The target was a tyrosine-type recombinase/integrase from Alphaproteobacteria, possibly a single domain of it.

Target sequence: MSGIKPLGKHAEKRLSAARIRAISDPGFYGDGHGLYLKVDPSGAKRWIHRIVIQGKRRDIGLGPASLVTLSEAREMALENRKSARAGNDPIAAKRLSKAILSFKETAQQVHDLNKPTWRNEKHGQQWLNTMETYVFPFFGSKQVSSVDSADVMAALTPIWNSHPETARRVKQRIGTVLKYAMAKGWRNDNPADAIT

Starting nanobody (VHH), numbered sequentially along the chain: QVQLVESGGGLVQPGRSLRLSCAASGYFNPKAWNAWYRQAPGKQRELVASIIGDDRPNYADSVKGRFTISRDNGKNTVYLQMNSLKPEDTAVYYCNVGATPYWGQGTQVTVSS

Co-folded model of the target and the binder:
């Protein structure tokens, strides 16, 4: 019963911006494909995506209608439906996306995990200093899952011909961080592998 | 430097089992990450299983319940137990220990009737 709020018997029509502005009665108003506008007793309007994952109905919040347009809500719902059809859990994917670290933060984790194996403190500090000098300015703040081959090329290009040993080491260190990100489940590829 | 040697692959029928081994020479940090990856013909390399530090193992959805990653810190060895093998598991399997920037040669697993 908790999932059976009345969807008015006429809720099959898709929403419009004009109708969204006009709606004032509390309830759920459908737009199709599991997308609903929820109106609270206070009058607050929020987007809800109701989706079936492995036989269970789930409600995913997409944000307030004051910040998320109808078009944006439809895009988010489509993304959730594609993810669910691929066998993924959109709620778990949303949590994982929030937990995915930046490239810089990921590099720090790799450094910390390998610190006990380094021969001396100077070698460990050189590793981080190299990353700070040659890599972090280009993509250190990007989520590690979002770093692509163009980002890696942008970091390597300034030193490729002038400092070839440094470029090789930088590429290897980028590759190590991305390999770790794969082990964390944050991505499924390593764009540094493609650069020779 | 750390060197990695994958072994234990072979040709097996669907439903059978294989156990892959990864022997690491050199210093083995028990808190480092250990992982198995695979690459099927025409596809990109993908994670199969990982152990990071003392965390619980992580598995690709396609192998959950069938594959088990384990490590033996006393022997610097990482294992992948592969049960209920399917033709879709056919790939070259690669391991990882620590912050190694290299891929080894891998070990071929072929599941075919």
């Amino acid at each position: 019963m908790s999932g059976i709020k009345p969807l008015g018997k006429h809720a099959e029509k898709r929403l419009s911006a004009a109708r969204i502005r006009a709606i004032s009665d509390p309830g759920f108003y459908g737009d199709g494909h599991g997308l609903y506008l929820k109106v609270d007793p206070s009058g607050a309007k929020r987007w809800i995506h109701r989706i079936v994952i492995q036989g269970k109905r789930r409600d995913i919040g997409l944000g307030p209608a004051s910040l998320v347009t109808l078009s944006e809500a439809r895009e988010m719902a489509l993304e959730n439906r594609k993810s669910a059809r691929a066998g993924n859990d959109p709620i778990a994917a949303k949590r994982l996306s929030k937990a995915i670290l930046s490239f810089k933060e990921t590099a720090q984790q790799v450094h910390d995990l390998n610190k006990p194996t380094w021969r001396n403190e100077k070698h460990g500090q050189q590793w981080l200093n190299t990353m700070e000098t040659y890599v972090f300015p280009f993509f250190g703040s990007k989520q590690v899952s979002s770093v692509d081959s163009a980002d890696v090329m942008a970091a390597l290009t300034p030193i490729w011909n002038s400092h070839p040993e440094t470029a090789r080491r930088v590429k290897q260190r980028i590759g190590t961080v991305l390999k770790y990100a794969m082990a964390k489940g944050w991505r499924n590829d390593n764009p540094a592998d493609a650069i020779t | 430097q750390v060197q990695l040697v994958e072994s234990g692959g072979g040709l097996v029928q669907p439903g059978r089992s294989l156990r892959l081994s990864c022997a690491a020479s050199g210093y083995f940090n028990p808190k480092a990450w250990n992982a198995w990856y695979r690459q099927a013909p025409g596809k990109q390399r993908e994670l199969v299983a990982s152990i990071i530090g003392d965390d619980r193992p992580n598995y690709a959805d396609s192998v959950k319940g069938r594959f088990t990653i384990s490590r033996d810190n006393g022997k610097n060895t990482v294992y992948l137990q592969m049960n209920s093998l399917k033709p879709e598991d056919t790939a070259v399997y690669y391991c990882n220990v620590g912050a190694t920037p290299y891929w080894g040669q891998g070990t071929q697993v072929t599941v075919s009737s």

Every structure described here was computed, and every statement about binding is a prediction rather than a measurement.

## Design 1

The starting nanobody, the first baseline, received p.Asn29Tyr/p.Lys31Val/p.Ile52Trp. In CDR1, Asn29 had hydrogen-bonded to the backbone of target Leu113, which Lys31 only grazed. In CDR2, Ile52 had rested against target Tyr180, Ala183 and Lys184. The design was predicted to bind far worse and could not be placed reliably on the target. The bulky tryptophan may have crowded its site, but the three mutations could not be separated.

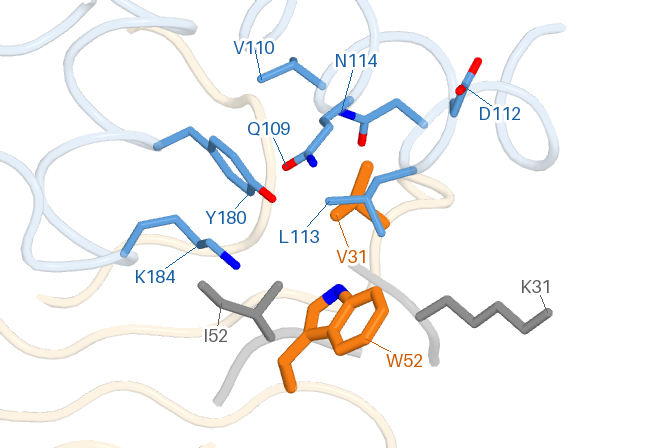
The p.Ile52Trp/p.Lys31Val sites, overlaid on the baseline pose near target Leu113, Tyr180 and Lys184, with old side chains gray, new ones orange and target residues blue. Each close-up shows one of several predicted models, with close polar atoms joined by dashes; some don't hold up in repeat predictions, and the text doesn't count them.

## Design 2

In p.Tyr27His/p.Ala32Ser/p.Asn96His, the first two mutations replaced CDR1 residues that brushed target Thr117 and Asn114, respectively. Asn96, in CDR3, had lain against target Lys179 and hydrogen-bonded to it. Predicted binding was essentially unchanged, and the baseline stayed. His27 made no consistent contact and Ser32 remained marginal. His96 kept both interactions with the lysine, plausibly because histidine, like asparagine, can accept a hydrogen bond.

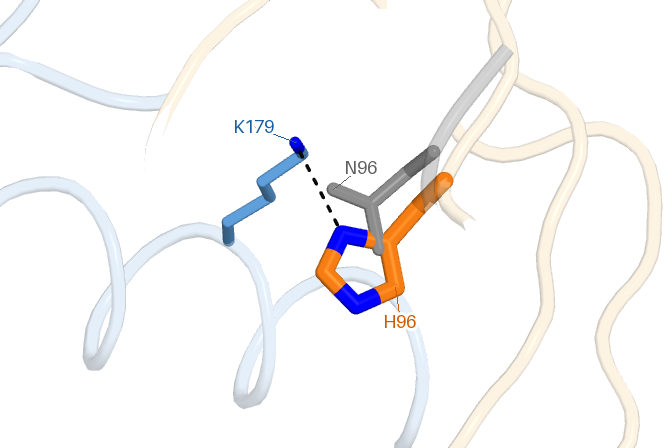
The p.Asn96His site beside target Lys179.

## Design 3

The mutation p.Ala99Ser added a hydroxyl to a CDR3 residue whose backbone hydrogen-bonded to target Asn114. It was predicted neither to improve nor to impair binding appreciably, and was not retained. Ser99 preserved the backbone bond, and its hydroxyl apparently found no useful partner.

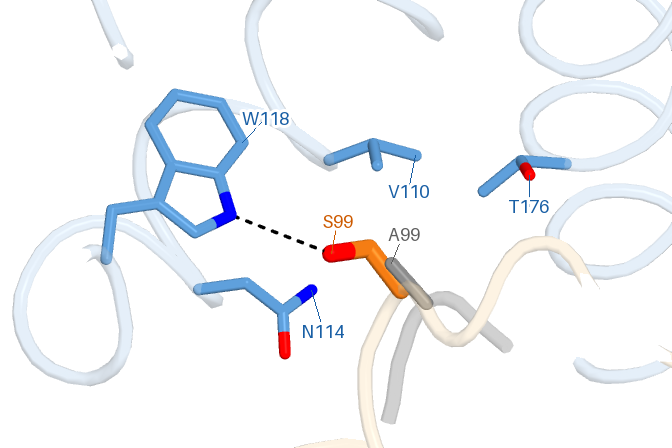
The p.Ala99Ser site among target Val110, Asn114, Trp118 and Thr176.

## Design 4

Trp33 of CDR1, which spanned target Val110, Thr176, Lys179 and Tyr180, was changed by p.Trp33His. This was predicted to impair binding severely, and no dependable complex emerged. The smaller, more polar imidazole probably could not cover the surface that the indole had buried.

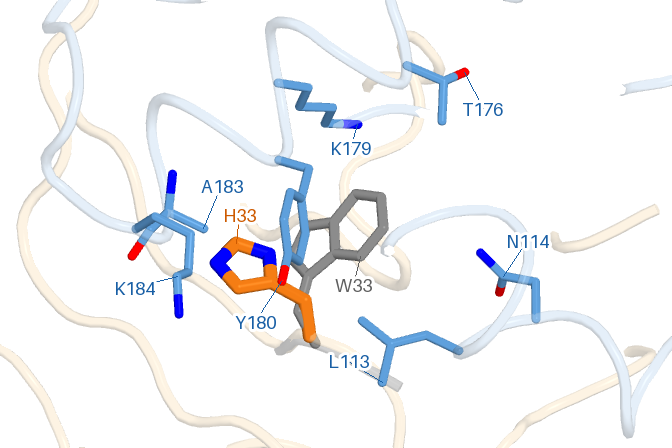
The p.Trp33His site, overlaid on the baseline pose near target Thr176, Lys179 and Tyr180.

## Design 5

With p.Ile52Leu, an isomer replaced the CDR2 side chain that sat against target Tyr180, Ala183 and Lys184. The design was predicted to bind worse, and its orientation on the target was uncertain. Since size and hydrophobicity were conserved, the branching of isoleucine likely mattered to the fit.

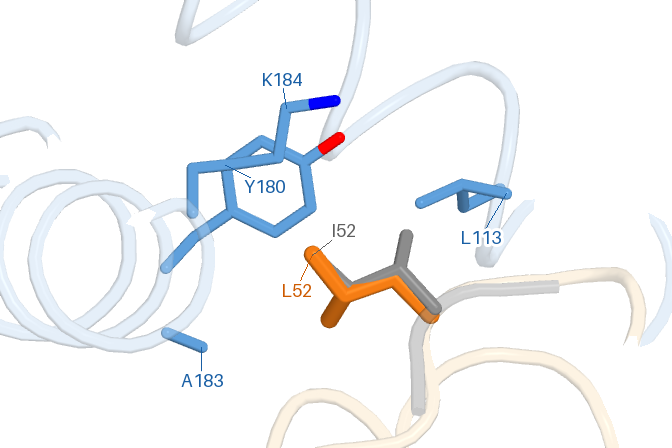
The p.Ile52Leu site near target Tyr180, Ala183 and Lys184.

## Design 6

The combination p.Ser50Gly/p.Ile52Leu/p.Ala99Ile altered CDR2 and CDR3. Ser50 had touched target Ala183 and hydrogen-bonded to its backbone, Ile52 had met target Tyr180, Ala183 and Lys184, and the Ala99 backbone had bonded to target Asn114. The mutations were predicted to impair binding greatly, leaving no credible binding mode. Leu52 had been unfavorable alone, and losing the serine hydroxyl or enlarging residue 99 may have compounded the problem.

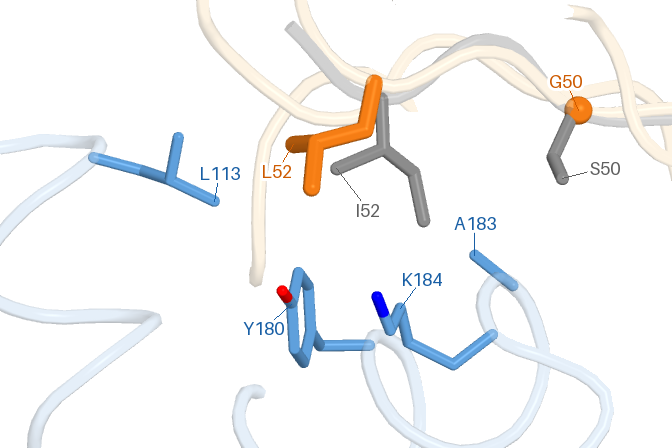
The p.Ile52Leu/p.Ser50Gly sites, overlaid on the baseline pose near target Tyr180, Ala183 and Lys184.

## Design 7

Another aromatic residue, introduced by p.Trp33Tyr, replaced the indole that covered target Val110, Thr176, Lys179 and Tyr180. The resulting nanobody was predicted to bind much worse, and its placement was unreliable. Taken with the histidine result, this suggested that aromaticity was insufficient and that the site needed the breadth of tryptophan's fused rings.

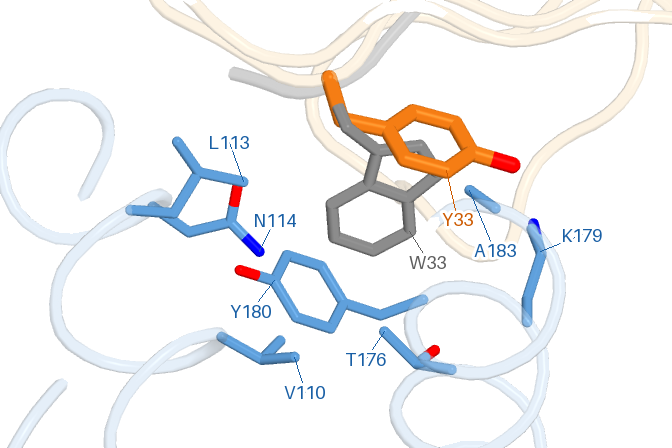
The p.Trp33Tyr site among target Val110, Thr176, Lys179 and Tyr180.

## Design 8

The mutation p.Asn96Ile exchanged the CDR3 amide that contacted and hydrogen-bonded to target Lys179 for a branched hydrocarbon. It was predicted to impair binding. Ile96 scarcely reached the lysine, and the nanobody's framework Tyr37 no longer lay against that residue either. A looser enclosure of Lys179 was the likely cost.

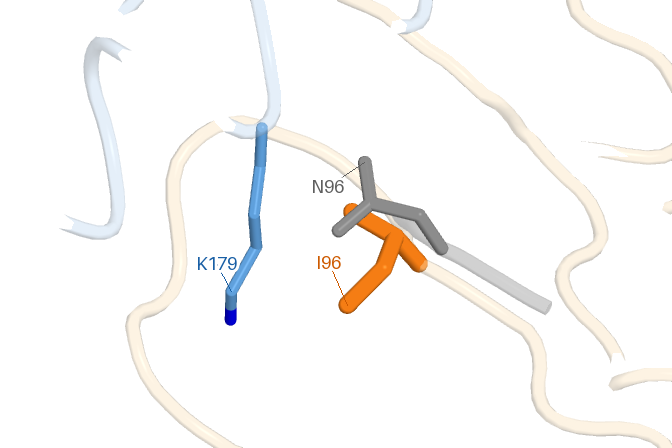
The p.Asn96Ile site beside target Lys179.

## Design 9

In p.Asn96Trp, the same hydrogen-bonding partner of target Lys179 became a large aromatic residue. The design was predicted to bind about as well as the baseline, which was kept. Trp96 lay against the lysine without a hydrogen bond. The backbone bonds from nanobody Thr100 and Tyr102 to that lysine disappeared, as did the salt bridge from framework Arg45 to target Asp193, while nanobody Asp55 gained one with target Lys184. Contact between ring and lysine, together with the new ion pair, may have offset the losses.

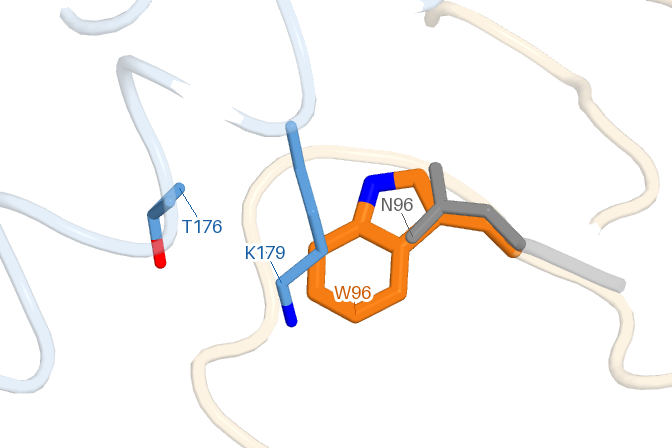
The p.Asn96Trp site near target Thr176 and Lys179.

## Design 10

Three loops changed in p.Tyr27Lys/p.Ser50Thr/p.Asn96His. Tyr27 had skimmed target Thr117, while Ser50 and Asn96 had hydrogen-bonded to the backbone of target Ala183 and to target Lys179, respectively. This nanobody was predicted to bind far worse, and the complex was poorly defined. His96 had been tolerated in design 2, so suspicion fell on the added charge of Lys27 or the extra methyl of Thr50, neither of which was tested alone.

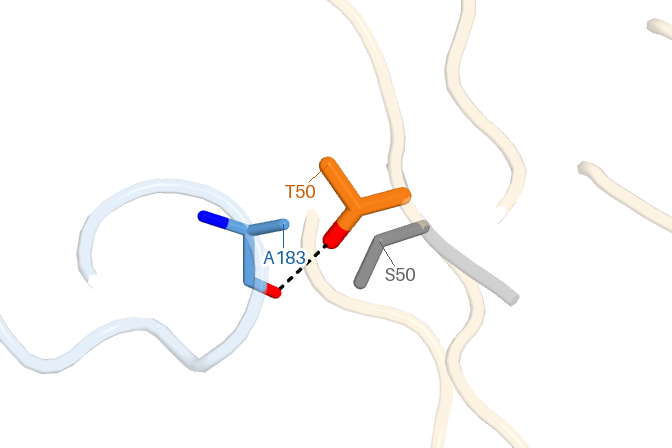
The p.Ser50Thr site beside target Ala183.

## Design 11

The mutations p.Ser50Thr/p.Ile52Leu/p.Gly98Pro replaced two CDR2 residues that adjoined target Ala183 and a CDR3 glycine that lightly touched target Asn114. Together they were predicted to impair binding heavily, and no trustworthy arrangement was obtained. Beyond the earlier penalty for Leu52, threonine may have crowded the target helix or proline may have distorted CDR3.

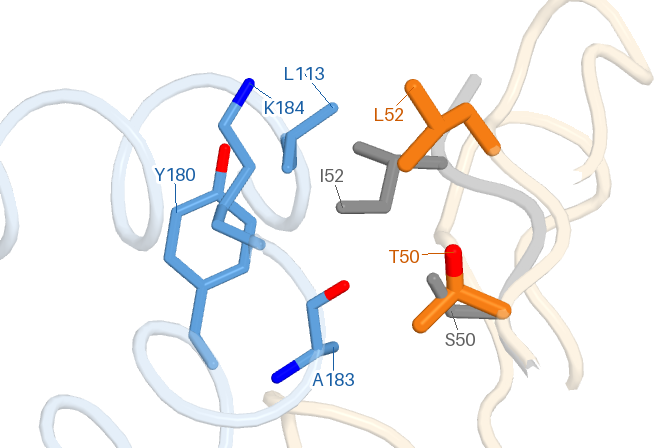
The p.Ile52Leu/p.Ser50Thr sites, overlaid on the baseline pose near target Tyr180, Ala183 and Lys184.

## Design 12

With p.Asn96Pro, a rigid ring replaced the amide that engaged target Lys179. The design was predicted to bind worse. Pro96 made only slight contact with the lysine, which gained a backbone hydrogen bond from nanobody Gly98 but lost that from Tyr102. Nanobody Asp55 paired with target Lys184, whereas framework Arg45 and Trp103 lost their polar links to target Asp193. Across the residues tried at position 96, close contact with Lys179 seemed more important than a hydrogen bond.

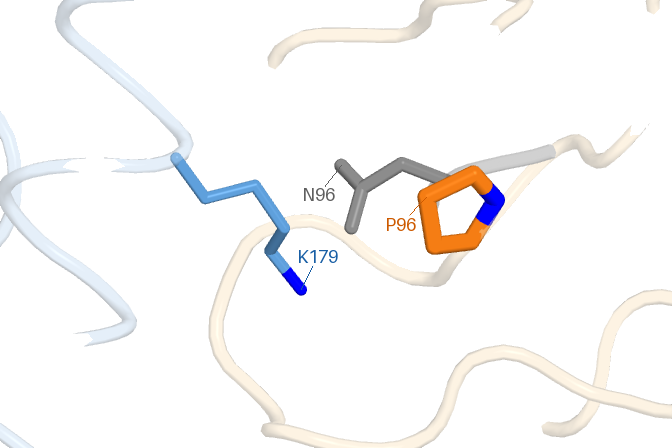
The p.Asn96Pro site beside target Lys179.

## Design 13

The CDR1 mutation p.Asn29Met removed the amide that hydrogen-bonded to the backbone of target Leu113. It was predicted to impair binding. Met29 found no lasting contact, and the polar links from nanobody Arg45 and Trp103 to target Asp193 and from Tyr102 to target Lys179 were lost, although nanobody Asp55 gained a salt bridge with target Lys184. Methionine's side chain cannot donate a hydrogen bond, and losing this anchor may have let the nanobody shift.

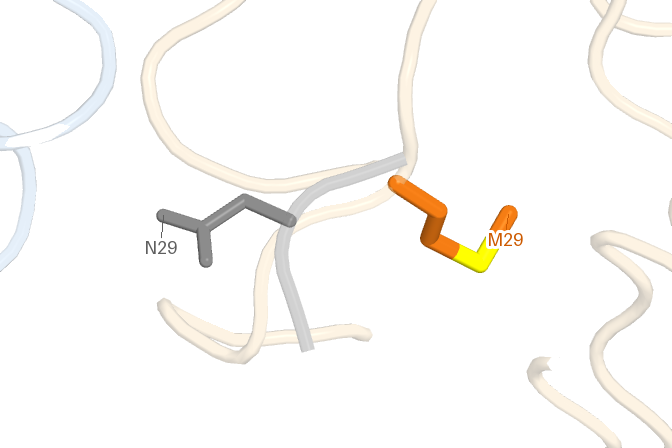
The p.Asn29Met site, with the baseline nanobody overlaid on the new pose and no target residue close enough to be drawn.

## Design 14

In p.Asn29Asp/p.Trp33Val/p.Ala99Pro, the outgoing Asn29 and Ala99 had hydrogen-bonded to target Leu113 and Asn114, respectively, and Trp33 had covered target Val110, Thr176, Lys179 and Tyr180. The design was predicted to bind much worse and had no convincing placement. Given designs 4 and 7, removing the tryptophan could have sufficed, though aspartate also lacks a side-chain hydrogen-bond donor and proline lacks a backbone one.

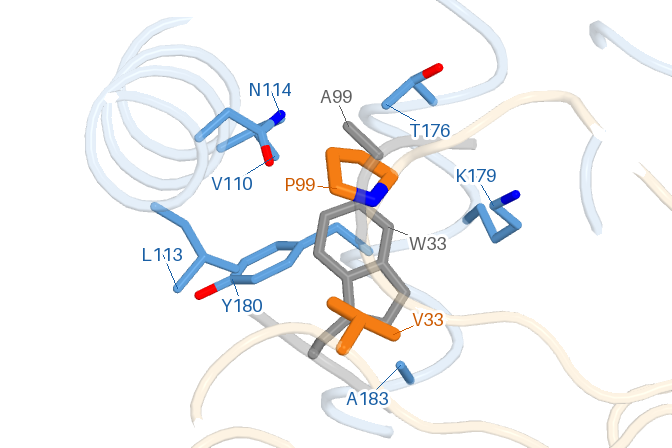
The p.Trp33Val/p.Ala99Pro sites near target Val110, Asn114, Thr176, Lys179 and Tyr180.

## Design 15

The set p.Tyr27Lys/p.Ile52Leu/p.Asp55Gln combined the exchange of Ile52, next to target Tyr180, Ala183 and Lys184, with two peripheral mutations. Tyr27 had only grazed target Thr117, and Asp55 of CDR2 only target Lys184. The set was predicted to impair binding. Neither Lys27 nor Gln55 held a contact, and framework Arg45 and Trp103 each lost an interaction with target Asp193. Leu52 still met target Ala183 and Lys184 but missed Tyr180, offering a possible explanation for its poor showing alone.

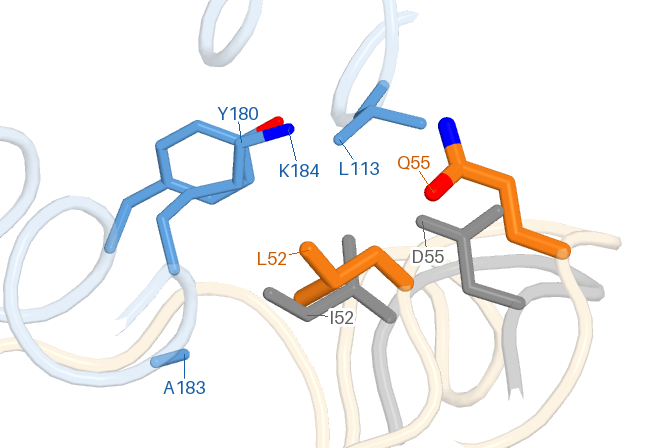
The p.Ile52Leu/p.Asp55Gln sites near target Tyr180, Ala183 and Lys184.

## Design 16

The mutation p.Ala99Val enlarged the CDR3 residue whose backbone hydrogen-bonded to target Asn114. It was predicted to improve binding, and this design became the baseline. In place of that bond, Val99 nestled against target Val110, Leu113 and Asn114. Nanobody Asp55 gained a salt bridge with target Lys184, while Trp33 lost contact with target Val110 and Trp103 with target Asp193. Valine probably filled a largely hydrophobic space that alanine and serine had left open.

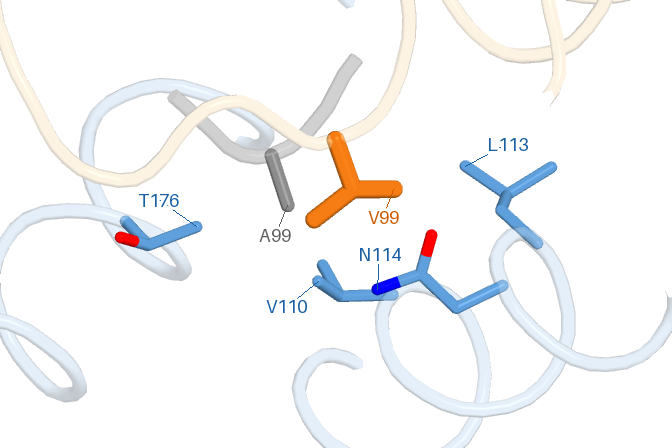
The p.Ala99Val site among target Val110, Leu113, Asn114 and Thr176.

## Design 17

The Val99 baseline received p.Phe28Met/p.Asp55Glu/p.Pro101Glu. Phe28 of CDR1 had brushed target Thr117, and Asp55 had paired with target Lys184. Pro101 of CDR3 had rested on target Gln172 and bonded to it through the backbone. The design was predicted to bind better, and all three mutations were carried forward.

Met28 stayed peripheral, and Glu55 maintained the salt bridge. Glu101 kept the interactions with target Gln172 and added contact with Thr176, a hydrogen bond to Trp127 and a salt bridge with Arg173, all on the target. A carboxylate suits such a basic, donor-rich patch, making Glu101 the likeliest contributor, although no design isolated it.

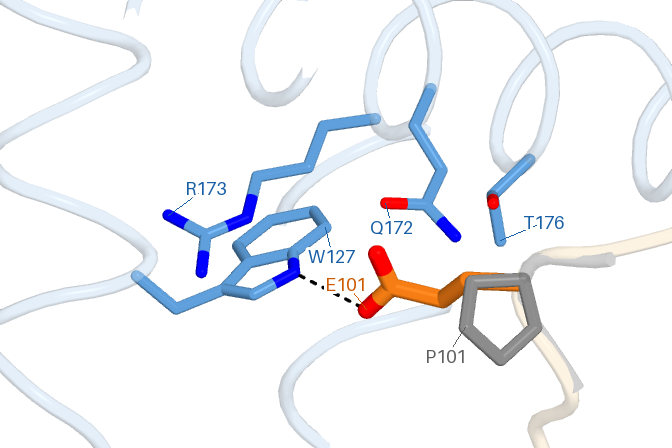
The p.Pro101Glu site among target Trp127, Gln172, Arg173 and Thr176.

## Design 18

On the updated baseline, p.Tyr27Trp/p.Glu55Leu/p.Val99Ile replaced three contact residues. Tyr27 now lay against target Thr117, Glu55 paired with target Lys184, and Val99 met target Leu113 and Asn114. The mutations were predicted to impair binding sharply and were discarded. Trp27 only skimmed target Pro116 and Thr117, Leu55 lost the salt bridge, and Ile99 met target Asn114 but not Leu113. Each position lost something, so the decline could not be assigned to one mutation.

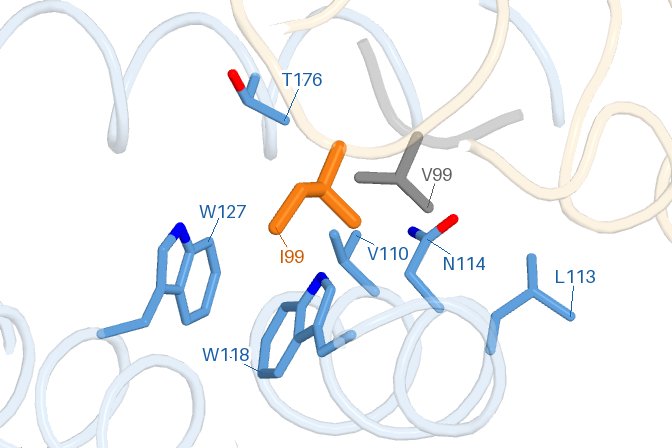
The p.Val99Ile site among target Val110, Leu113, Asn114, Trp118, Trp127 and Thr176.

## Final design and target preferences

Design 17 was the best overall, carrying p.Phe28Met/p.Asp55Glu/p.Ala99Val/p.Pro101Glu relative to the start. It was predicted to bind far better than the starting nanobody, with moderate confidence in the modelled interface.

Final sequence: QVQLVESGGGLVQPGRSLRLSCAASGYMNPKAWNAWYRQAPGKQRELVASIIGDERPNYADSVKGRFTISRDNGKNTVYLQMNSLKPEDTAVYYCNVGVTEYWGQGTQVTVSS

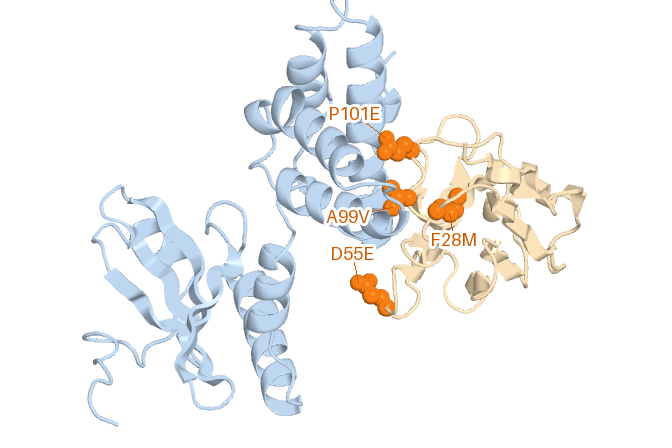
The whole final complex, with the target pale blue, the nanobody pale orange and side chains that differ from the start shown as orange spheres.

The predictions favored a binder that enclosed target Lys179 and covered the helical surface around it. In the nanobody, this meant tryptophan at 33, isoleucine at 52 and a residue at 96 that stayed close to the lysine, whether asparagine, histidine or tryptophan. Nanobody Tyr37, Trp103 and the backbones of Thr100 and Tyr102 completed the enclosure, while Leu47 and Ser50 adjoined target Ala183. Near target Leu113, the models preferred a hydrogen-bond donor, asparagine, at nanobody position 29 and a compact hydrophobic valine at 99.

Complementary charges accompanied the best prediction, with nanobody Glu101, Glu55 and Arg45 facing target Arg173, Lys184 and Asp193, although none was tested alone. The predictions argued against smaller rings at 33, leucine at 52, isoleucine or proline at 96, and methionine at 29. Replacing Ser50 or placing isoleucine at 99 also fared poorly, but only in combination with other mutations.